# Mutating a nanobody against RecX

## The starting design

The starting design is a 126-residue nanobody that sits against a largely helical, acidic surface of the regulatory protein RecX from Oceanospirillales. Every structure here, and every gain or loss in binding, is a computational estimate rather than a measurement.

Target sequence: MTEQDVLLRRAAMDLLARREHSRKELHNKLRGRAEEPEVLEQVLDRLEEDNLLSDGRFVESFVRARIGKGHGPVRIRQELQQKGIAGEECQIALEEADVDWYELARDCRQRKFGQATPVDNRDRARQMRYLQYRGFEMDAINHAIRAYQD

Starting nanobody: EVQLVESGGGLVQAGDSLRLSCTASGRISAFRPPAWFRQAPGKEREFVSVILTLFGKTDYADSVRGRFSISADSAKNTVYLQMNSLKPEDTAVYYCAVGAKLVRRKEVGPGKYDHWGQGTQVTVSS

Backbone model:
Amino acid sequence: MTEQDVLLRRAAMDLLARREHSRKELHNKLRGRAEEPEVLEQVLDRLEEDNLLSDGRFVESFVRARIGKGHGPVRIRQELQQKGIAGEECQIALEEADVDWYELARDCRQRKFGQATPVDNRDRARQMRYLQYRGFEMDAINHAIRAYQD
Amino acid sequence: EVQLVESGGGLVQAGDSLRLSCTASGRISAFRPPAWFRQAPGKEREFVSVILTLFGKTDYADSVRGRFSISADSAKNTVYLQMNSLKPEDTAVYYCAVGAKLVRRKEVGPGKYDHWGQGTQVTVSS
């Protein structure tokens, strides 16, 4: 076991103690400390083998947090991919989260703009752009904008 | 490459409980969730239960829903099947399996799985 190996593992453990990381995220944070890239890969492999580093646990935590912030699936998928989660795995995660995206979009609109529906076409377009920025798809956005009657 | 070993089978009376274990030789990906299947004499291998470890969700064949419970212990690389209120119809060889790549919640046929254990016999007498 080299001195570099020990230092990298310690730094990785400090980061993981704070929260879950994807392998890519942890690699990016530590690559500047690695004199030899192969040593960092070996450290990360060992952390995965020991179940201390898990893309699965990272994805679960990340998706739950973003849903709690009112983010839609388009944005969550993009952010997961930036963290090194493959497109097929992102799709699985979004399906398994079992989220009612229509209701989430409606809640997001109401929190930002209030319960009243848009007052004119300009206001409607503004609210739609906001929900698109939050990552919702057009069917969920249209659902969130429509008025409900008793 | 991943080896799966089932244990915990045996001969029991109707109404009894058994707990099956499946230990993997290595780490199983959260994106390749483990499942239980069973095969009665002269019948096709059928789905019993799956644990989608990504969000901790479980699913069951209708014939065992409410009686069987699947769980996992990731620290031990082990998946469990708790079988309560056993019936003679539950008599079968039980297999643990891991999927090749992608296992969608609604695609639970044996053709989606490429790593299988040797099986453990469960016999339920009336």

Numbering runs sequentially along each chain and follows no antibody scheme. In CDR1, R27 hydrogen-bonds to the backbone of target E49 and rests against N51, while F31 lies on target V59 and E89. Framework S74 hydrogen-bonds to target N51.

In CDR2, L52 meets target E96, L54 covers target G56, V59 and A93, and F55 sits among target E60, V63, R64, A93, E96 and A97. Nearby, K57 hydrogen-bonds to the backbone of target E96 and pairs with D98. In CDR3, L102 leans on target I92, and R104 and R105 form salt bridges with target E95 and E96, respectively.

Each mutant is built on the best design so far, the incumbent, and compared with it.

## F31T+L52R+F55Y

F31T+L52R+F55Y appears to impair predicted binding severely. The mutant has no reliable pose, so its new contacts are unknown. It removes the ring lying on target V59, puts a charge beside target E96 and adds a hydroxyl to the CDR2 phenylalanine. Any of these could contribute.

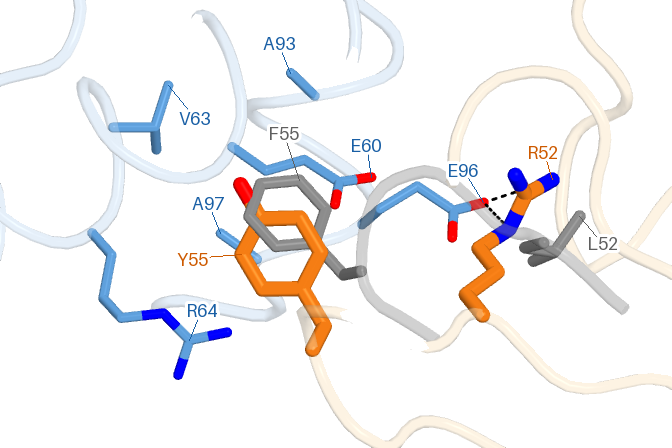
F55Y and L52R near target E60, V63, R64 and E96, with old side chains in gray, new ones in orange and target residues in blue. The close-ups each come from a single predicted structure, whose polar contacts are dashed; the discussion ignores those that don't recur across predictions.

## F55L

In the F55L mutant, the modelled interaction is greatly weakened. The original ring spans two helical stretches, touching target V63 on one and A93 and A97 on the other. Leucine yields no dependable pose. It is still hydrophobic, which suggests that the ring's size or flat shape matters.

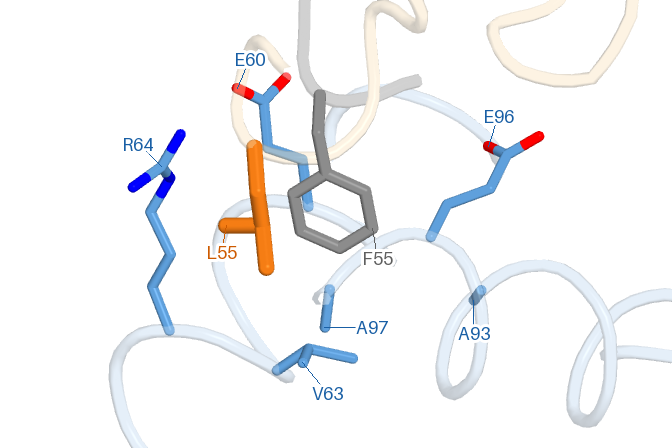
F55L among target E60, V63, R64, A93, E96 and A97.

## L54I+F55V+R105V

Against L54I+F55V+R105V, the incumbent is predicted to remain by far the better binder. Both CDR2 replacements branch close to the backbone and may fit poorly around target A93, while valine at binder position 105 cannot keep the salt bridge to target E96. The mutant's placement is unresolved.

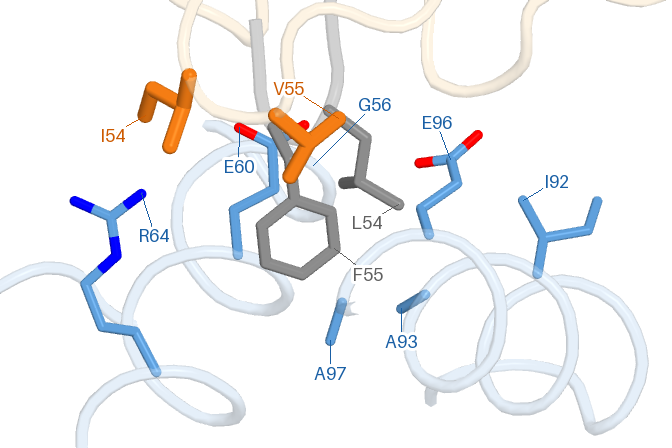
F55V and L54I beside target G56, E60, R64 and A93.

## L52Y+L54K+F55Y

With L52Y+L54K+F55Y, binding is expected to fall far below the incumbent's. No clear pose emerges. Lysine brings a charge to a position that covers nonpolar target V59 and A93, and the two tyrosines may crowd their neighbors, but these effects cannot be separated.

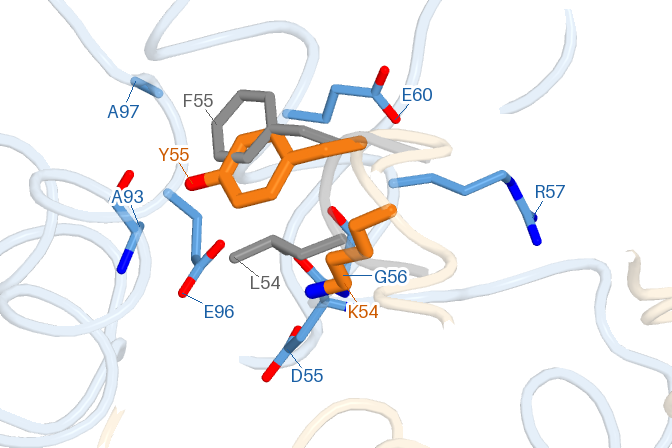
F55Y and L54K laid onto the incumbent's pose, near target G56, E60, A93 and E96.

## F31V

The computed effect of F31V on binding is strongly detrimental. Binder F31 reaches target V59 and E89, and the much shorter valine plausibly cannot. This mutation alone leaves the pose uncertain, even with CDR2 intact.

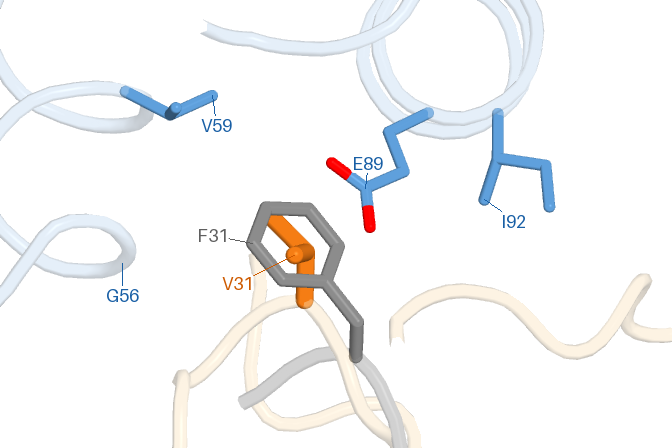
F31V facing target G56, V59, E89 and I92.

## L54Y+K57Y+R105Q

L54Y+K57Y+R105Q appears to reduce modelled binding sharply. It removes the positive charges paired with target D98 and E96 and puts a bulky ring where leucine lies close to target G56. Lost attraction and crowding are both plausible, though there is no trustworthy structure to check.

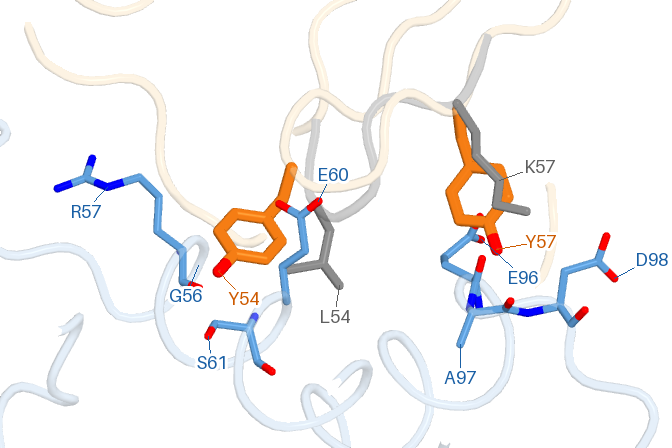
L54Y and K57Y overlaid on the incumbent's pose, near target G56, E60, E96 and D98.

## F31Y+L52D+F55V

In the F31Y+L52D+F55V mutant, the predicted interaction is far weaker, and the nanobody cannot be placed with confidence. Both interface phenylalanines change. In addition, aspartate replaces a leucine that touches target E96, where like charges would probably repel.

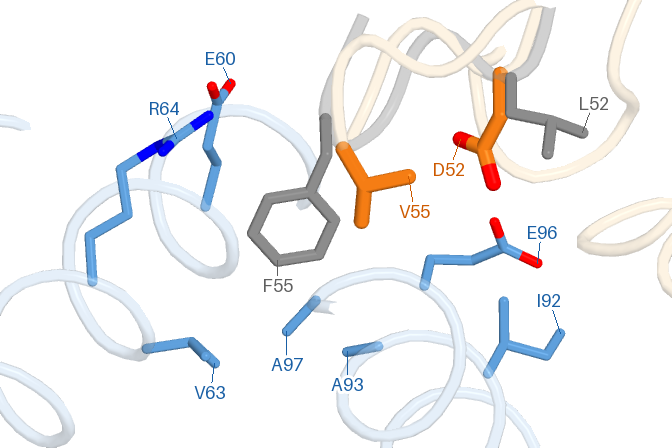
F55V and L52D superimposed on the incumbent's pose, near target V63, A93 and E96.

## R27F+F55I+R105Y

If R27F+F55I+R105Y goes ahead, the incumbent is expected to stay much the stronger binder. The mutant gives up the central CDR2 ring along with the arginines that bond to target E49 and E96. With the pose unsettled, nothing shows whether the new aromatics find partners.

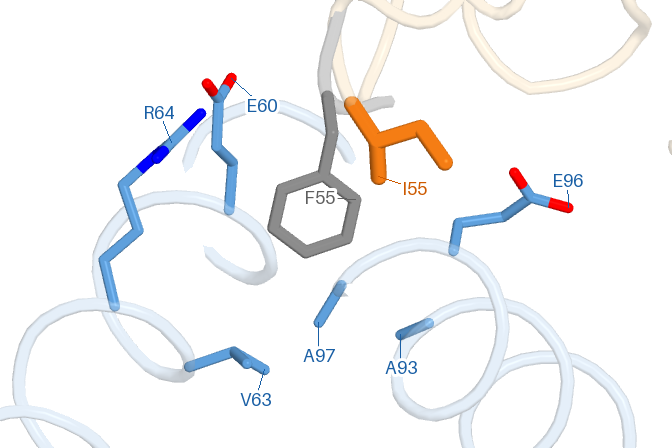
F55I laid onto the incumbent's pose, among target E60, V63, R64 and A97.

## F55I

With F55I alone, binding is expected to drop steeply, and the pose is again uncertain. This mutation is therefore enough for a large loss without the two arginine changes. Like leucine, isoleucine seems unable to fill the space between target V63 and A97 as the ring does.

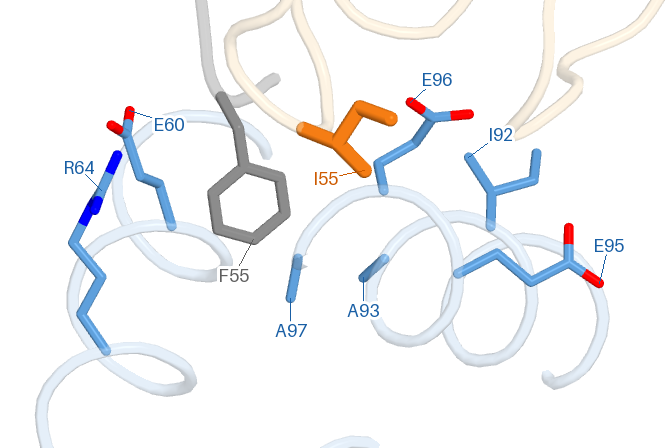
F55I overlaid on the incumbent's pose, beside target E60, R64, A93 and E96.

## R27V

The predicted effect of R27V on binding is favorable. Valine loses arginine's hydrogen bond to the backbone of target E49 and only grazes E48, E49 and N51. Elsewhere, binder L54 trades target G56 for E60, and the backbone of binder F55 gains a hydrogen bond to target E60.

The local contacts do not explain the gain, although a small resettling of CDR2 might. R27V is carried forward as the new incumbent.

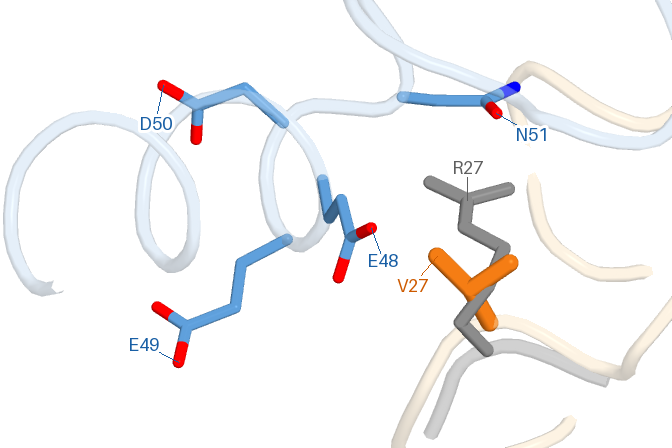
R27V next to target E48, E49, D50 and N51.

## F31L+L52Q+L102R

F31L+L52Q+L102R appears to weaken predicted binding greatly, leaving no credible pose. In the incumbent, F31 covers target G56, V59 and E89, L52 touches target E96, and L102 meets target E88 and I92. Arginine could in principle pair with that E88, but the loss of a ring and two nonpolar side chains may outweigh any benefit.

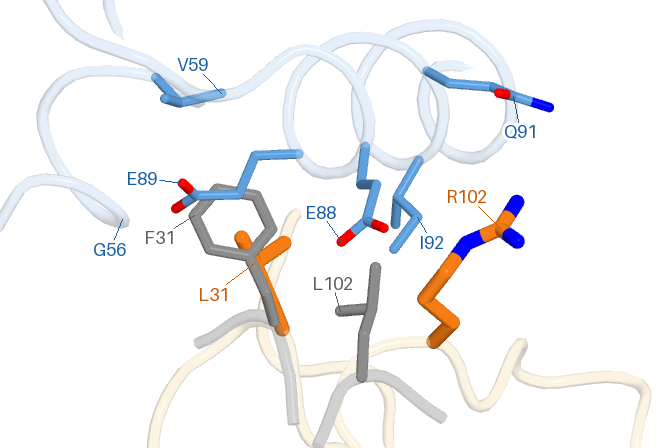
L102R and F31L near target V59, E88, E89 and I92.

## F55L+R105K

In the F55L+R105K mutant, the computed interaction is much weaker and its geometry unresolved. Lysine keeps the charge needed to pair with target E96. F55L, already damaging alone, is the likelier cause, although R105K is not tested separately.

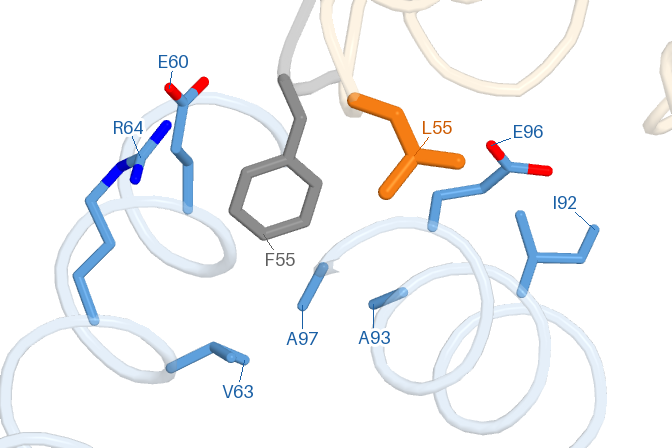
F55L superimposed on the incumbent's pose, among target V63, R64, A93 and E96.

## F31Q+R104Y

Set against F31Q+R104Y, the incumbent is predicted to bind far better. Polar glutamine replaces the ring on target V59. Tyrosine might preserve binder R104's contact with target I92, but it cannot form the salt bridge to E95. The model is too uncertain to show what either new residue does.

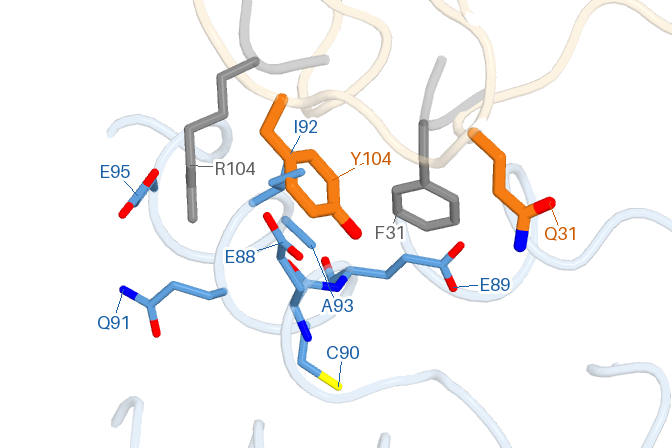
R104Y and F31Q laid onto the incumbent's pose, near target E88, E89, I92 and E95.

## L102G+V103T

With L102G+V103T, binding is expected to increase over the incumbent's. Glycine gives up leucine's packing against target E88 and I92, keeping only a faint touch on E88. Binder T103 brushes target I92, where valine has no steady contact, and binder F31 now also reaches target D55.

Glycine's flexibility or threonine's polarity may help CDR3 settle, but neither is isolated. Both join R27V in the incumbent.

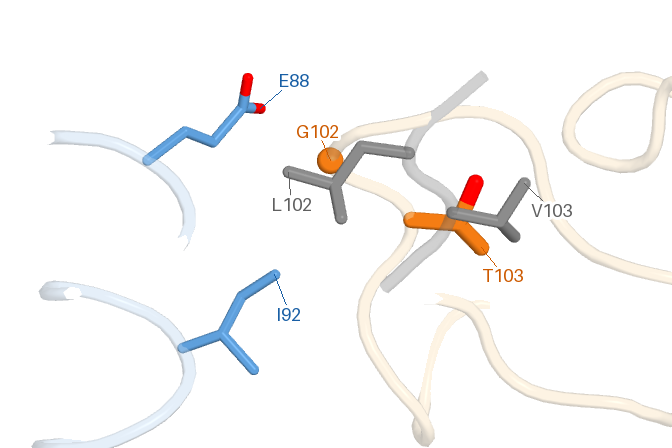
L102G and V103T beside target E88 and I92.

## L54F+F55Y+G102K

The modelled effect of L54F+F55Y+G102K on binding is highly unfavorable, and no firm pose results. Enlarging both CDR2 residues may overfill the space around target E60 and A93. Lysine near target E88 looks complementary in charge, but it does not rescue this combination.

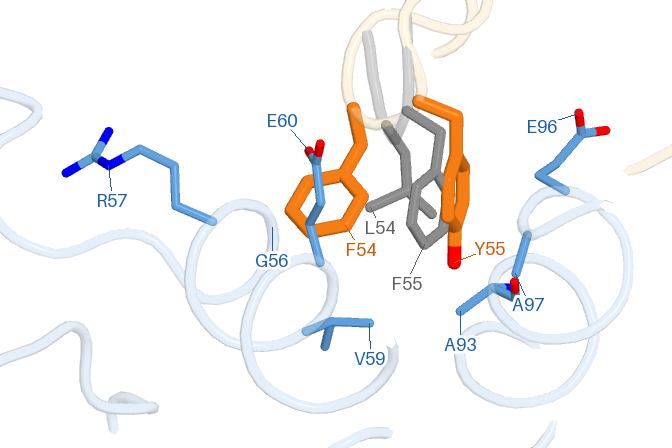
F55Y and L54F overlaid on the incumbent's pose, near target G56, V59, E60 and A93.

## F31Y+L54E+F55Y

F31Y+L54E+F55Y appears to impair computed binding heavily. Glutamate replaces a leucine lying against target V59 and E60, inviting both charge burial and repulsion. The two new hydroxyls may also lack partners. These remain inferences, since the mutant has no reliable placement.

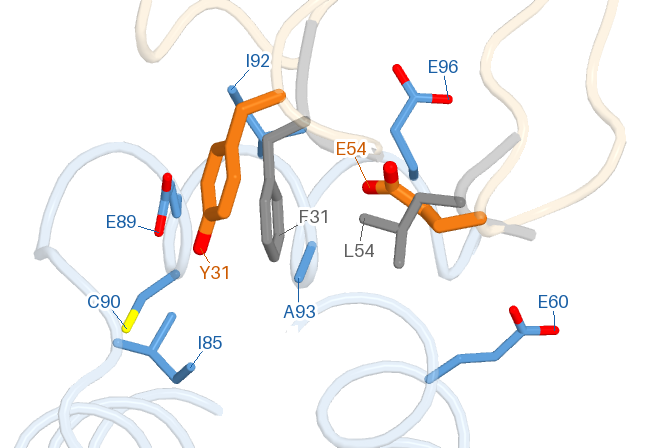
F31Y and L54E superimposed on the incumbent's pose, near target E60, E89, I92 and A93.

## V27R+P34R+G109R

If V27R+P34R+G109R goes ahead, the incumbent is predicted to be outperformed as a binder. Where valine only skims target E48 and E49, the restored arginine lies against E49 and N51 and hydrogen-bonds to N51. Binder K57 regains its hydrogen bond to the backbone of target E96.

Binder positions 34 in CDR1 and 109 in CDR3 make no steady target contact before or after. Their arginines may attract the acidic surface from a distance or alter loop shape. Because removing R27 helped earlier, its return cannot simply be credited with the gain. All three mutations are kept.

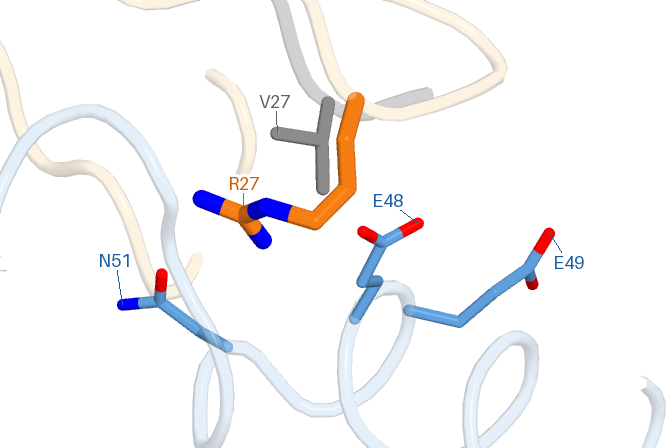
V27R next to target E48, E49 and N51.

## The resulting design

The best design overall is P34R+L102G+V103T+G109R, with position 27 back to its original arginine. It has a confidently modelled interface and is predicted to bind far better than the start.

Final nanobody: EVQLVESGGGLVQAGDSLRLSCTASGRISAFRPRAWFRQAPGKEREFVSVILTLFGKTDYADSVRGRFSISADSAKNTVYLQMNSLKPEDTAVYYCAVGAKGTRRKEVRPGKYDHWGQGTQVTVSS

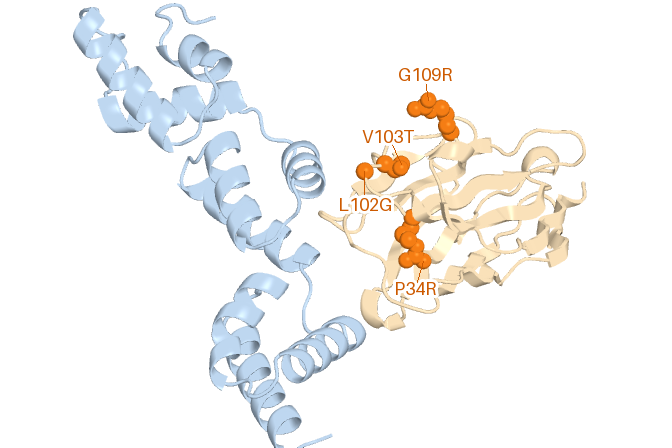
The whole final complex, with RecX in pale blue, the nanobody in pale orange and side chains that differ from the start as orange spheres.

## What RecX wants from a binder

The predictions favor a nonpolar center made of binder F31, L54 and F55, set against target G56, V59, V63, A93 and A97. The evidence is firmest for the phenylalanines, since F31V, F55L and F55I each cause a large predicted loss alone. Leucine appears suitable at binder positions 52 and 54, although its replacements are only tested in combinations.

Around that center, the predictions favor positive side chains. In the final model, binder R104 pairs with target E88 and E95, binder R105 pairs with target E96, and binder K57 bonds to the backbone of that same residue. The room for change lies at the edges: binder position 27 accepts valine or arginine depending on context, G102 with T103 is favored as a pair, and arginines at 34 and 109 belong to a favorable combination.

The predictions argue against smaller aliphatic residues in place of either phenylalanine. Less directly, they also discourage tyrosine at those two sites, charge or extra bulk at binder position 54, and removal of the basic residues that face the target's acidic side chains.